Designing an antibody Fv against an acyl carrier protein

The target, an acyl carrier protein from Acidobacteriota: MPPSILDQVRLIASDVFAYQADRIDTTSSPQTIESWDSVQHLNLVLALEDRFQVQLSPEDIERMQTIGDIANLLATKLKTISG

The starting antibody Fv: VH: QVQLPESGPRLVKPSETLSLTCSVSGESKSPRFKSYTWIRQHPGKGLEWIGNILYYGFADYSPSLKTRLTISIDTSKNQFYLRLNSATAADTAVYYCARDSLFEKKKKKYHRAIEVWGQGTTVTVSS VL: DIVMTQSPLSLPVTPGEPASISCRSSQSLLDSEGDTYVDWYLQKPGQSPQLLIYLNSNRFSGVPDRFSGSGSGTYFTLKISRVEAEDVGVYYCMQALQSPLTFGQGTKVEIK

Computed backbone of the complex, before any changes:
């Protein structure tokens, strides 16, 4: 079974933030993950672009406030590309 | 050549807001992966990191200043700002704005270092 | 906060001689991938700081090869193999592992 977008995002975030994946859920944010600072936010963007083969606009990046927001954003981006 | 002049009042009264502007010019490529940093240098002391902002508005603050501190960016003007409320004499310092740069690490991850520094502006908090 | 402690705080030098500045962190700056999060800056008299070394041992573009950084864990060294008169100023180490980013106190290098 292929992993969901959310599961893939959780694993990427776990690697970038050096944070346990099972502690990451849709409500996780820079306020709940201490290592989620500005440079790691940027590293997260780059890792997501590489994994999903998308380019995130400045507007997209501004909307990345929680892991759930990121998963929804990617789901939308992937529908547009496949369309 | 990237240039980062700081501007704002040189004298601030206690309890008032310290406000500075950094104007960014000379960048030749998209600032998508750029971030900007404020640093200060107290008289006779070393450097203190104040905080950072990504071009997209994500900001980090020093915990010791966080309750009084706002860093913001106006991408249409290529300016970023420092506001420090409730100033005290302890806020007297030379304030630097800076542009960070990314240096590639393993696995396509980046290290951010403070590459280009402004010339600094002295702010005195005194009655 | 990670405390960075520099030694010495004042370093008189003779041009042509080697110089060494040390920096100690209150906790390890090594990550799980082998990168060491110490950067070095120089503030020449009357100037803003400038980046010399990033990630412990990488010279920034344009920095002369007489400058080198090394270290492990909690102890780091900046070396100048042959000091030149233009190398005077205050040298700072900084940890970049976690917020808040923190600097050492500085080491003032000056001609004897």
């Amino acid at each position: 079974m292929p992993p969901s977008i959310l599961d893939q995002v959780r694993l990427i975030a776990s690697d970038v933030f050096a944070y346990q994946a099972d502690r990451i859920d849709t409500t996780s944010s820079p306020q709940t993950i201490e290592s989620w600072d500005s440079v790691q936010h940027l590293n997260l963007v780059l890792a997501l672009e590489d994994r999903f083969q998308v380019q995130l606009s400045p507007e997209d990046i501004e909307r990345m406030q929680t892991i759930g927001d990121i998963a929804n954003l990617l789901a939308t981006k992937l529908k547009t590309i496949s369309g | 050549q990237v240039q980062l002049p700081e501007s704002g009042p040189r004298l601030v009264k206690p309890s008032e807001t310290l406000s500075l502007t950094c104007s960014v010019s000379g960048e030749s490529k998209s600032p998508r992966f750029k971030s900007y940093t404020w640093i200060r240098q107290h008289p006779g002391k070393g450097l203190e990191w104040i905080g950072n902002i990504l071009y997209y508005g994500f900001a980090d603050y020093s915990p010791s200043l966080k309750t009084r501190l706002t860093i913001s960016i106006d991408t249409s003007k290529n300016q970023f700002y420092l506001r420090l409320n409730s100033a005290t004499a302890a806020d007297t310092a030379v304030y630097y704005c800076a542009r960070d740069s990314l240096f590639e690490k393993k696995k396509k991850k980046y290290h951010r270092a403070i590459e280009v520094w402004g010339q600094g502006t002295t702010v005195t908090v005194s009655s | 906060d990670i405390v960075m402690t520099q030694s010495p705080l004042s370093l008189p030098v003779t041009p042509g001689e080697p110089a060494s500045i040390s920096c100690r962190s209150s906790q390890s700056l090594l990550d799980s991938e082998g990168d060491t999060y110490v950067d070095w800056y120089l503030q020449k008299p009357g100037q803003s700081p400038q980046l010399l070394i990033y990630l412990n041992s990488n010279r920034f573009s344009g920095v002369p090869d007489r400058f080198s950084g090394s270290g492990s864990g909690t102890y780091f060294t900046l070396k100048i193999s042959r000091v030149e008169a233009e190398d005077v100023g205050v040298y700072y180490c900084m940890q970049a592992l976690q917020s808040p980013l923190t600097f050492g106190q500085g080491t003032k290098v000056e001609i004897k």

The site was largely helical. Target L42 and L46 offered hydrophobic surface, S38 and N43 offered hydrogen bonds, and D15, D37 and E49 carried negative charge. Heavy-chain loops made most of the starting contacts, including salt bridges from R32 to target E49 and from K109 to target D15. Residues are numbered sequentially along each chain, not by an antibody scheme.

All structures and binding effects described here came from computation, not experiment. Each round mutated the incumbent, the best design up to that point, and was compared with it.

Round 1. Heavy-chain L102F raised computed binding. Both leucine and phenylalanine packed against target L42, while heavy-chain L54 lost its contact with target H41. The broader ring may have covered the hydrophobic patch better, although it gained no new partner. This variant became the incumbent.

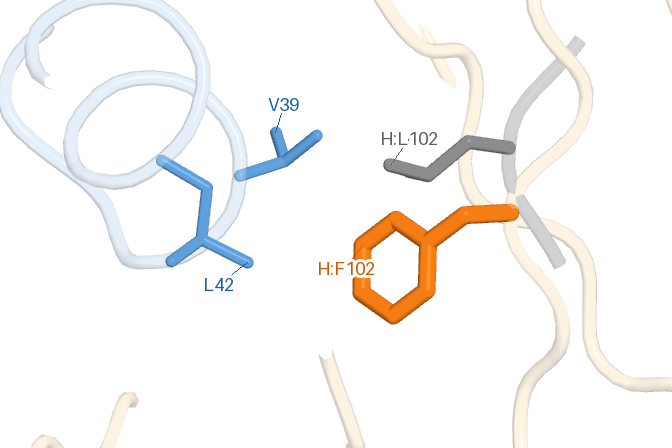
Heavy-chain L102F beside target V39 and L42, with the old side chain gray, the new one orange and target residues blue. Each close-up shows one of several predicted models, with close polar atoms joined by dashes; only those that persist from model to model count as bonds in the text.

Round 2. With heavy-chain D60N, computed binding went down. Asparagine removed a like-charge pairing with target D37 and kept the hydrogen bonds to target S38 and its backbone, but no longer packed against S38. A carboxylate may accept those bonds well enough to outweigh the nearby repulsion. D60 stayed.

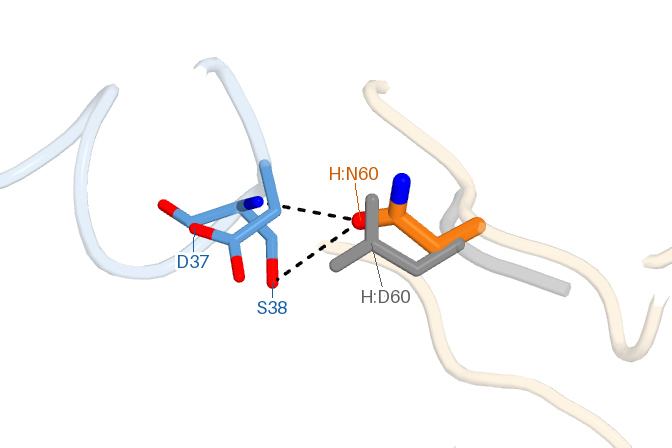
Heavy-chain D60N with target D37 and S38.

Round 3. Heavy-chain Y56D+F58I sent computed binding sharply down. Y56 had rested on target L42, P58 and I61, and F58 had spanned target P30, W36, D37, S38 and H41. The variant could not be placed reliably, so its contacts were unknown. Losing both rings probably removed much of the packing, and the pair was rejected.

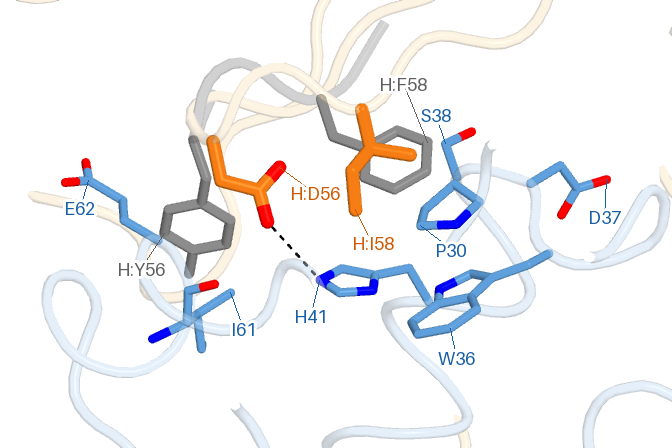
Heavy-chain Y56D+F58I among target P30, W36, D37, S38, H41, I61 and E62.

Round 4. For heavy-chain Y110E + light-chain S99V, computed binding went up. Glutamate preserved tyrosine's backbone hydrogen bond to target N43 and its packing on L46. Valine packed against target D37, which serine had only grazed, and heavy-chain D60 no longer had a close like-charge pairing with D37. A better fit there was plausible, but neither mutation was tested alone. Both were carried forward.

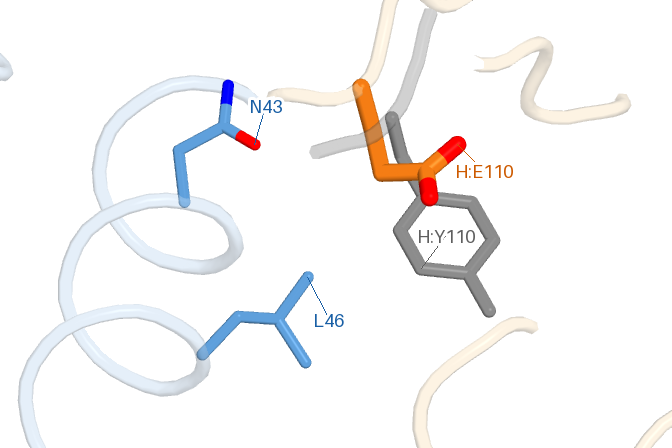
Heavy-chain Y110E with target N43 and L46.

Round 5. Computed binding fell steeply with heavy-chain R32K+L54T+F58Q+D60E. No dependable binding arrangement emerged. The original residues had supplied the salt bridge to target E49, the broad aromatic contact around W36, and packing and hydrogen bonds at S38. Even swaps that keep a charge alter its reach, but no single cause could be identified. The incumbent stood.

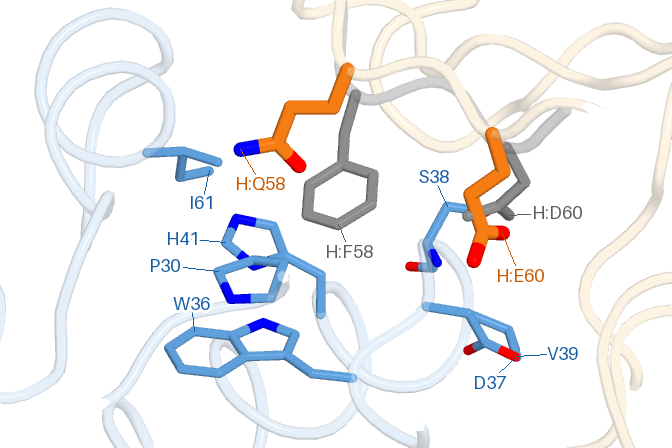
Heavy-chain F58Q+D60E, with the variant overlaid on the earlier design's pose, near target P30, W36, D37, S38 and H41.

Round 6. Heavy-chain K105P brought a large drop in computed binding. Lysine had only brushed target N43, whereas proline packed on L46. Elsewhere, heavy-chain K109 lost its salt bridge to target D15, and light-chain E33 lost its like-charge pairing with that residue. Proline restricts the backbone and may have reshaped the loop at the bridge's expense. It was discarded.

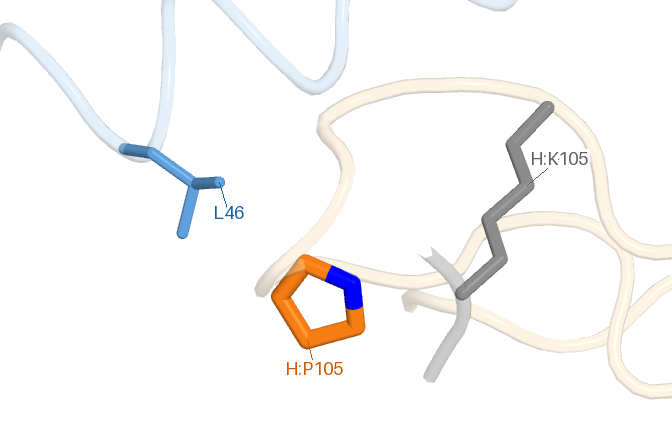
Heavy-chain K105P near target L46, with the old binder overlaid on the new pose.

Round 7. Heavy-chain R32V+N52S+D60K + light-chain E33N lowered computed binding greatly. The complex could not be modelled with confidence. Valine could not reproduce R32's salt bridge to target E49, and N52 and D60 had both hydrogen-bonded to target S38. These disruptions probably outweighed any relief from removing E33's charge near target D15. None was kept.

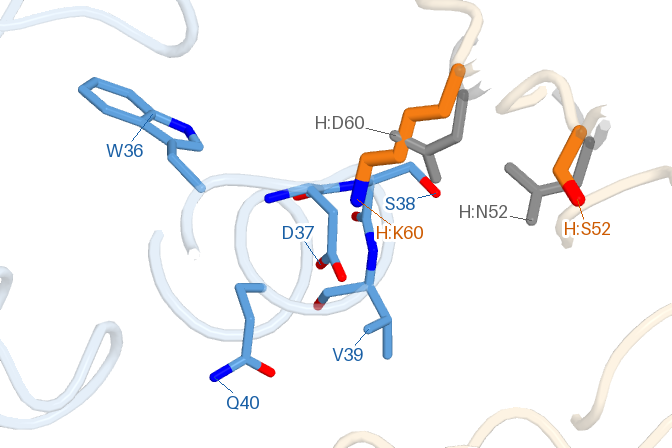
Heavy-chain N52S+D60K, with the variant overlaid on the earlier design's pose, near target W36, D37, S38 and V39.

Round 8. After heavy-chain F102Y+K109N, computed binding was far lower. Tyrosine retained target L42 and added V39. Asparagine made a backbone hydrogen bond to target N43, replacing lysine's packing there and its salt bridge to D15. Light-chain E33's repulsive pairing with D15 also disappeared. The missing bridge was a likely cause, though a cost from tyrosine's hydroxyl could not be excluded. The incumbent remained.

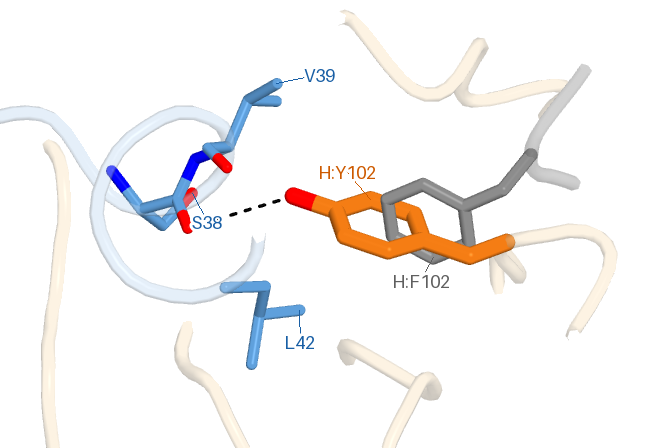
Heavy-chain F102Y with target S38, V39 and L42.

Round 9. Heavy-chain L54Y+D60N+K109H+E110Y drove computed binding far down. Its placement on the target was too uncertain to read contacts from. L54 and D60 had engaged target S38, K109 had paired with D15, and E110 had contacted N43 and L46. D60N had already been unfavorable alone, and mostly neutral histidine would be a poor partner for D15. The set was dropped.

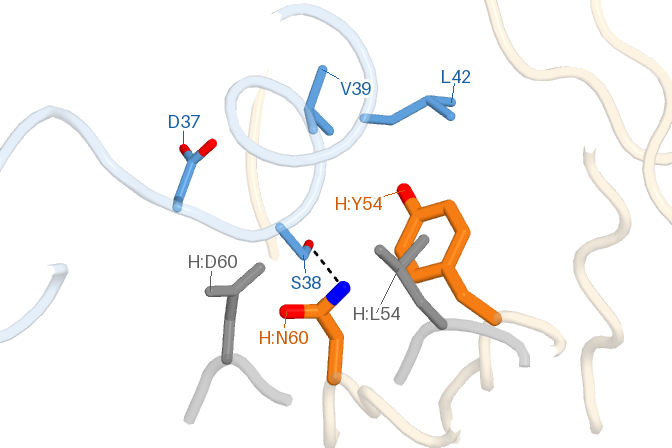
Heavy-chain L54Y+D60N beside target D37, S38, V39 and L42.

Round 10. Computed binding rose with heavy-chain Y56F+E110K + light-chain S32N+Y37L. F56 packed on target I61 and E62 as tyrosine had, and K110 kept the N43 backbone bond and L46 packing. Light-chain N32, where serine had made no steady contact, hydrogen-bonded to the backbone of target D15 and packed on A18. Light-chain position 37 had no persistent contact before or after. The new contacts and a more positive charge facing an acidic target may both have helped. All four entered the incumbent, their shares unresolved.

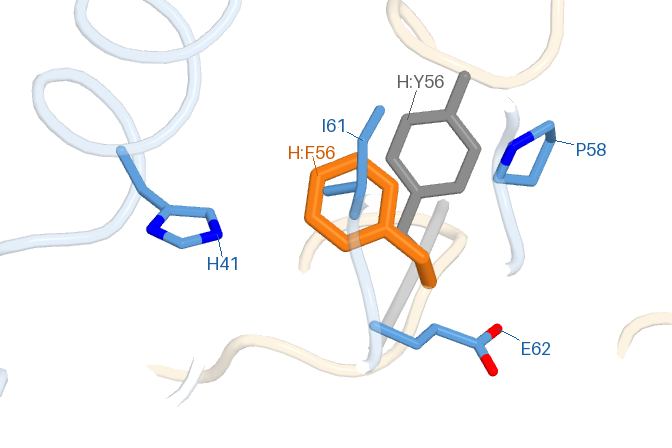
Heavy-chain Y56F with target H41, P58, I61 and E62.

Round 11. Heavy-chain F102L + light-chain E33D left computed binding about level. Leucine still packed on target L42, and aspartate still sat near the like-charged D15. Heavy-chain F33 gained contact with target L46, and K110 with L42. That extra packing may have offset the smaller side chain, so phenylalanine's earlier advantage perhaps depended on context. The incumbent was retained.

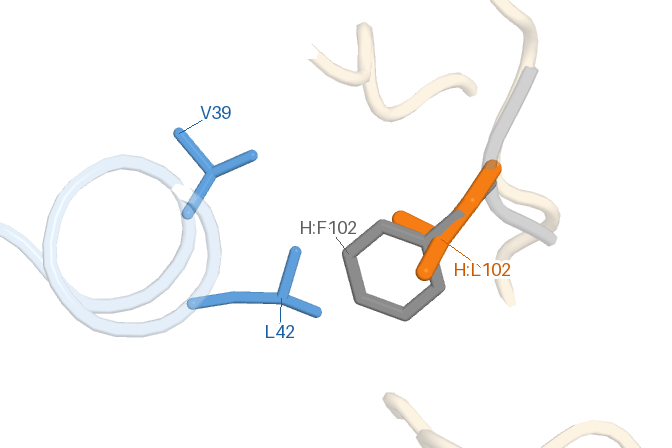
Heavy-chain F102L with target V39 and L42.

Round 12. Computed binding hardly moved with heavy-chain F102W. The larger ring reached target V39 as well as L42, while light-chain N32 lost its hydrogen bond to the D15 backbone. The gain and loss may have cancelled, and F102 stayed.

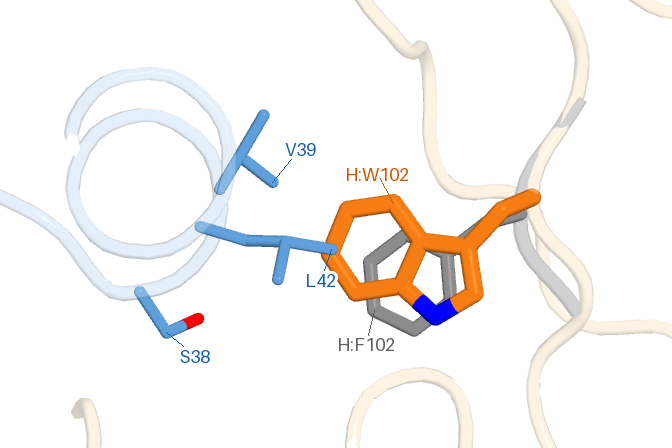
Heavy-chain F102W with target S38, V39 and L42.

Round 13. Heavy-chain D60L+K109H took computed binding down by a wide margin. Leucine still touched target D37 but lost the S38 contacts, including the hydrogen bonds. Histidine packed on target V16 and N43 without bridging to D15. Heavy-chain F58 lost target W36, and light-chain N32 lost its D15 bond. Neither new packing by heavy-chain F33 on target V45, L46 and I61 nor relief of light-chain E33's repulsion appeared to repay the polar losses. Both mutations were rejected.

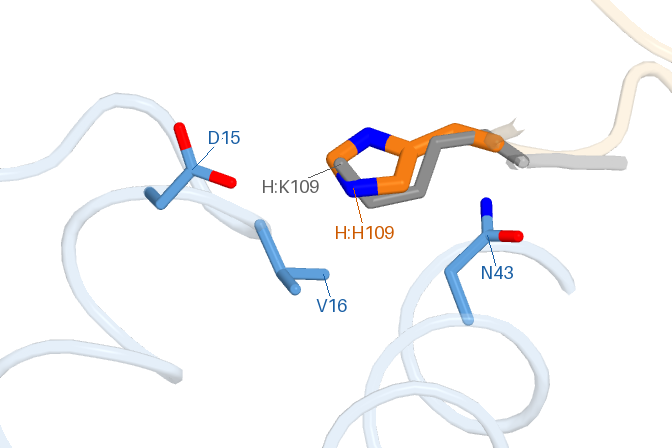
Heavy-chain K109H with target D15, V16 and N43.

Round 14. Heavy-chain R112K + light-chain V38L made little difference to computed binding. Lysine reproduced arginine's hydrogen bond to target S38 and packing on V39, suggesting that either long, basic side chain could serve. Neither residue at light-chain position 38 engaged the target consistently. The incumbent held.

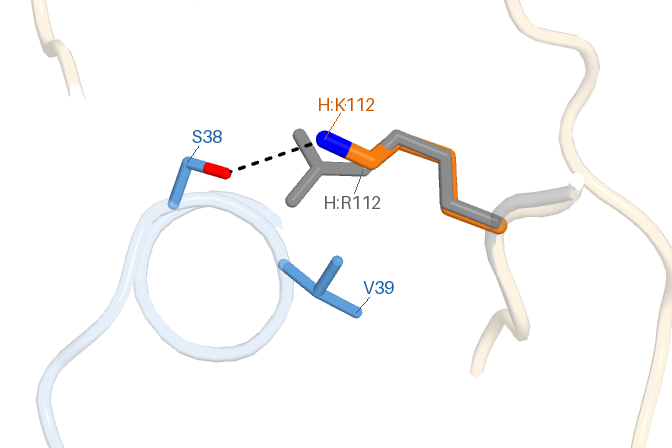
Heavy-chain R112K with target S38 and V39.

Round 15. With heavy-chain N52D+K109R, computed binding was essentially unchanged. Aspartate kept the hydrogen bond to target S38. Arginine preserved the D15 salt bridge and N43 packing and also reached V16, while light-chain E33's like-charge pairing with D15 disappeared. Conserving the polar contacts probably explained the tolerance. The pair was not adopted.

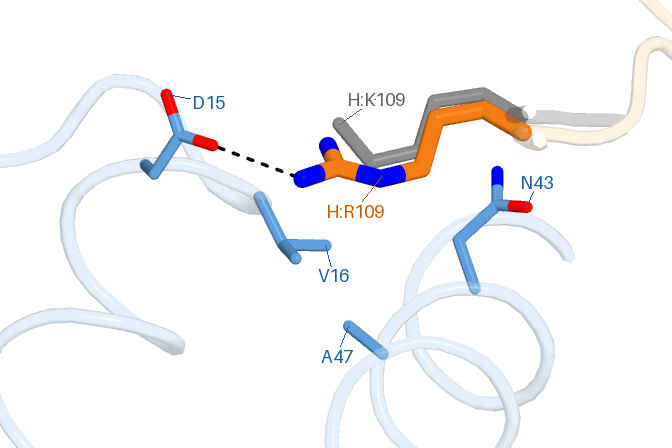
Heavy-chain K109R with target D15, V16, N43 and A47.

The best design overall came from round 10. It differed from the start by heavy-chain Y56F+L102F+Y110K and light-chain S32N+Y37L+S99V. Its computed binding was far higher than the start's, and its interface was predicted with confidence.

The final sequence: VH: QVQLPESGPRLVKPSETLSLTCSVSGESKSPRFKSYTWIRQHPGKGLEWIGNILYFGFADYSPSLKTRLTISIDTSKNQFYLRLNSATAADTAVYYCARDSFFEKKKKKKHRAIEVWGQGTTVTVSS VL: DIVMTQSPLSLPVTPGEPASISCRSSQSLLDNEGDTLVDWYLQKPGQSPQLLIYLNSNRFSGVPDRFSGSGSGTYFTLKISRVEAEDVGVYYCMQALQVPLTFGQGTKVEIK

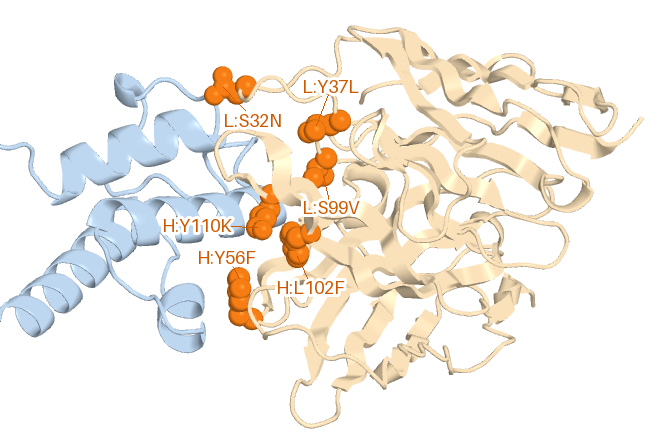
The whole final complex, with the target pale blue, the binder pale orange and side chains that differ from the start as orange spheres.

The predictions favored a binder with two polar anchors. One was lysine or arginine at heavy-chain 109, paired with target D15. The other was a hydrogen-bond network around target S38, built from heavy-chain D60, asparagine or aspartate at 52, and arginine or lysine at 112. Heavy-chain R32 also bridged to target E49, though its contribution was never isolated.

Around these, the predictions favored aromatic rings at heavy-chain 56 and 58 and a hydrophobic residue at 102 against target L42, where phenylalanine sufficed and tryptophan added nothing. Heavy-chain 110 made the same contacts with tyrosine, glutamate or lysine. Light-chain N32 and V99 added contacts at the edge, each as part of a favorable combination. The changes to avoid, on these predictions, were replacing heavy-chain D60, neutralizing 109, putting proline at 105 and removing the rings at 56 and 58 together. Extra packing or relief of a like-charge pair did not compensate when an anchor was lost.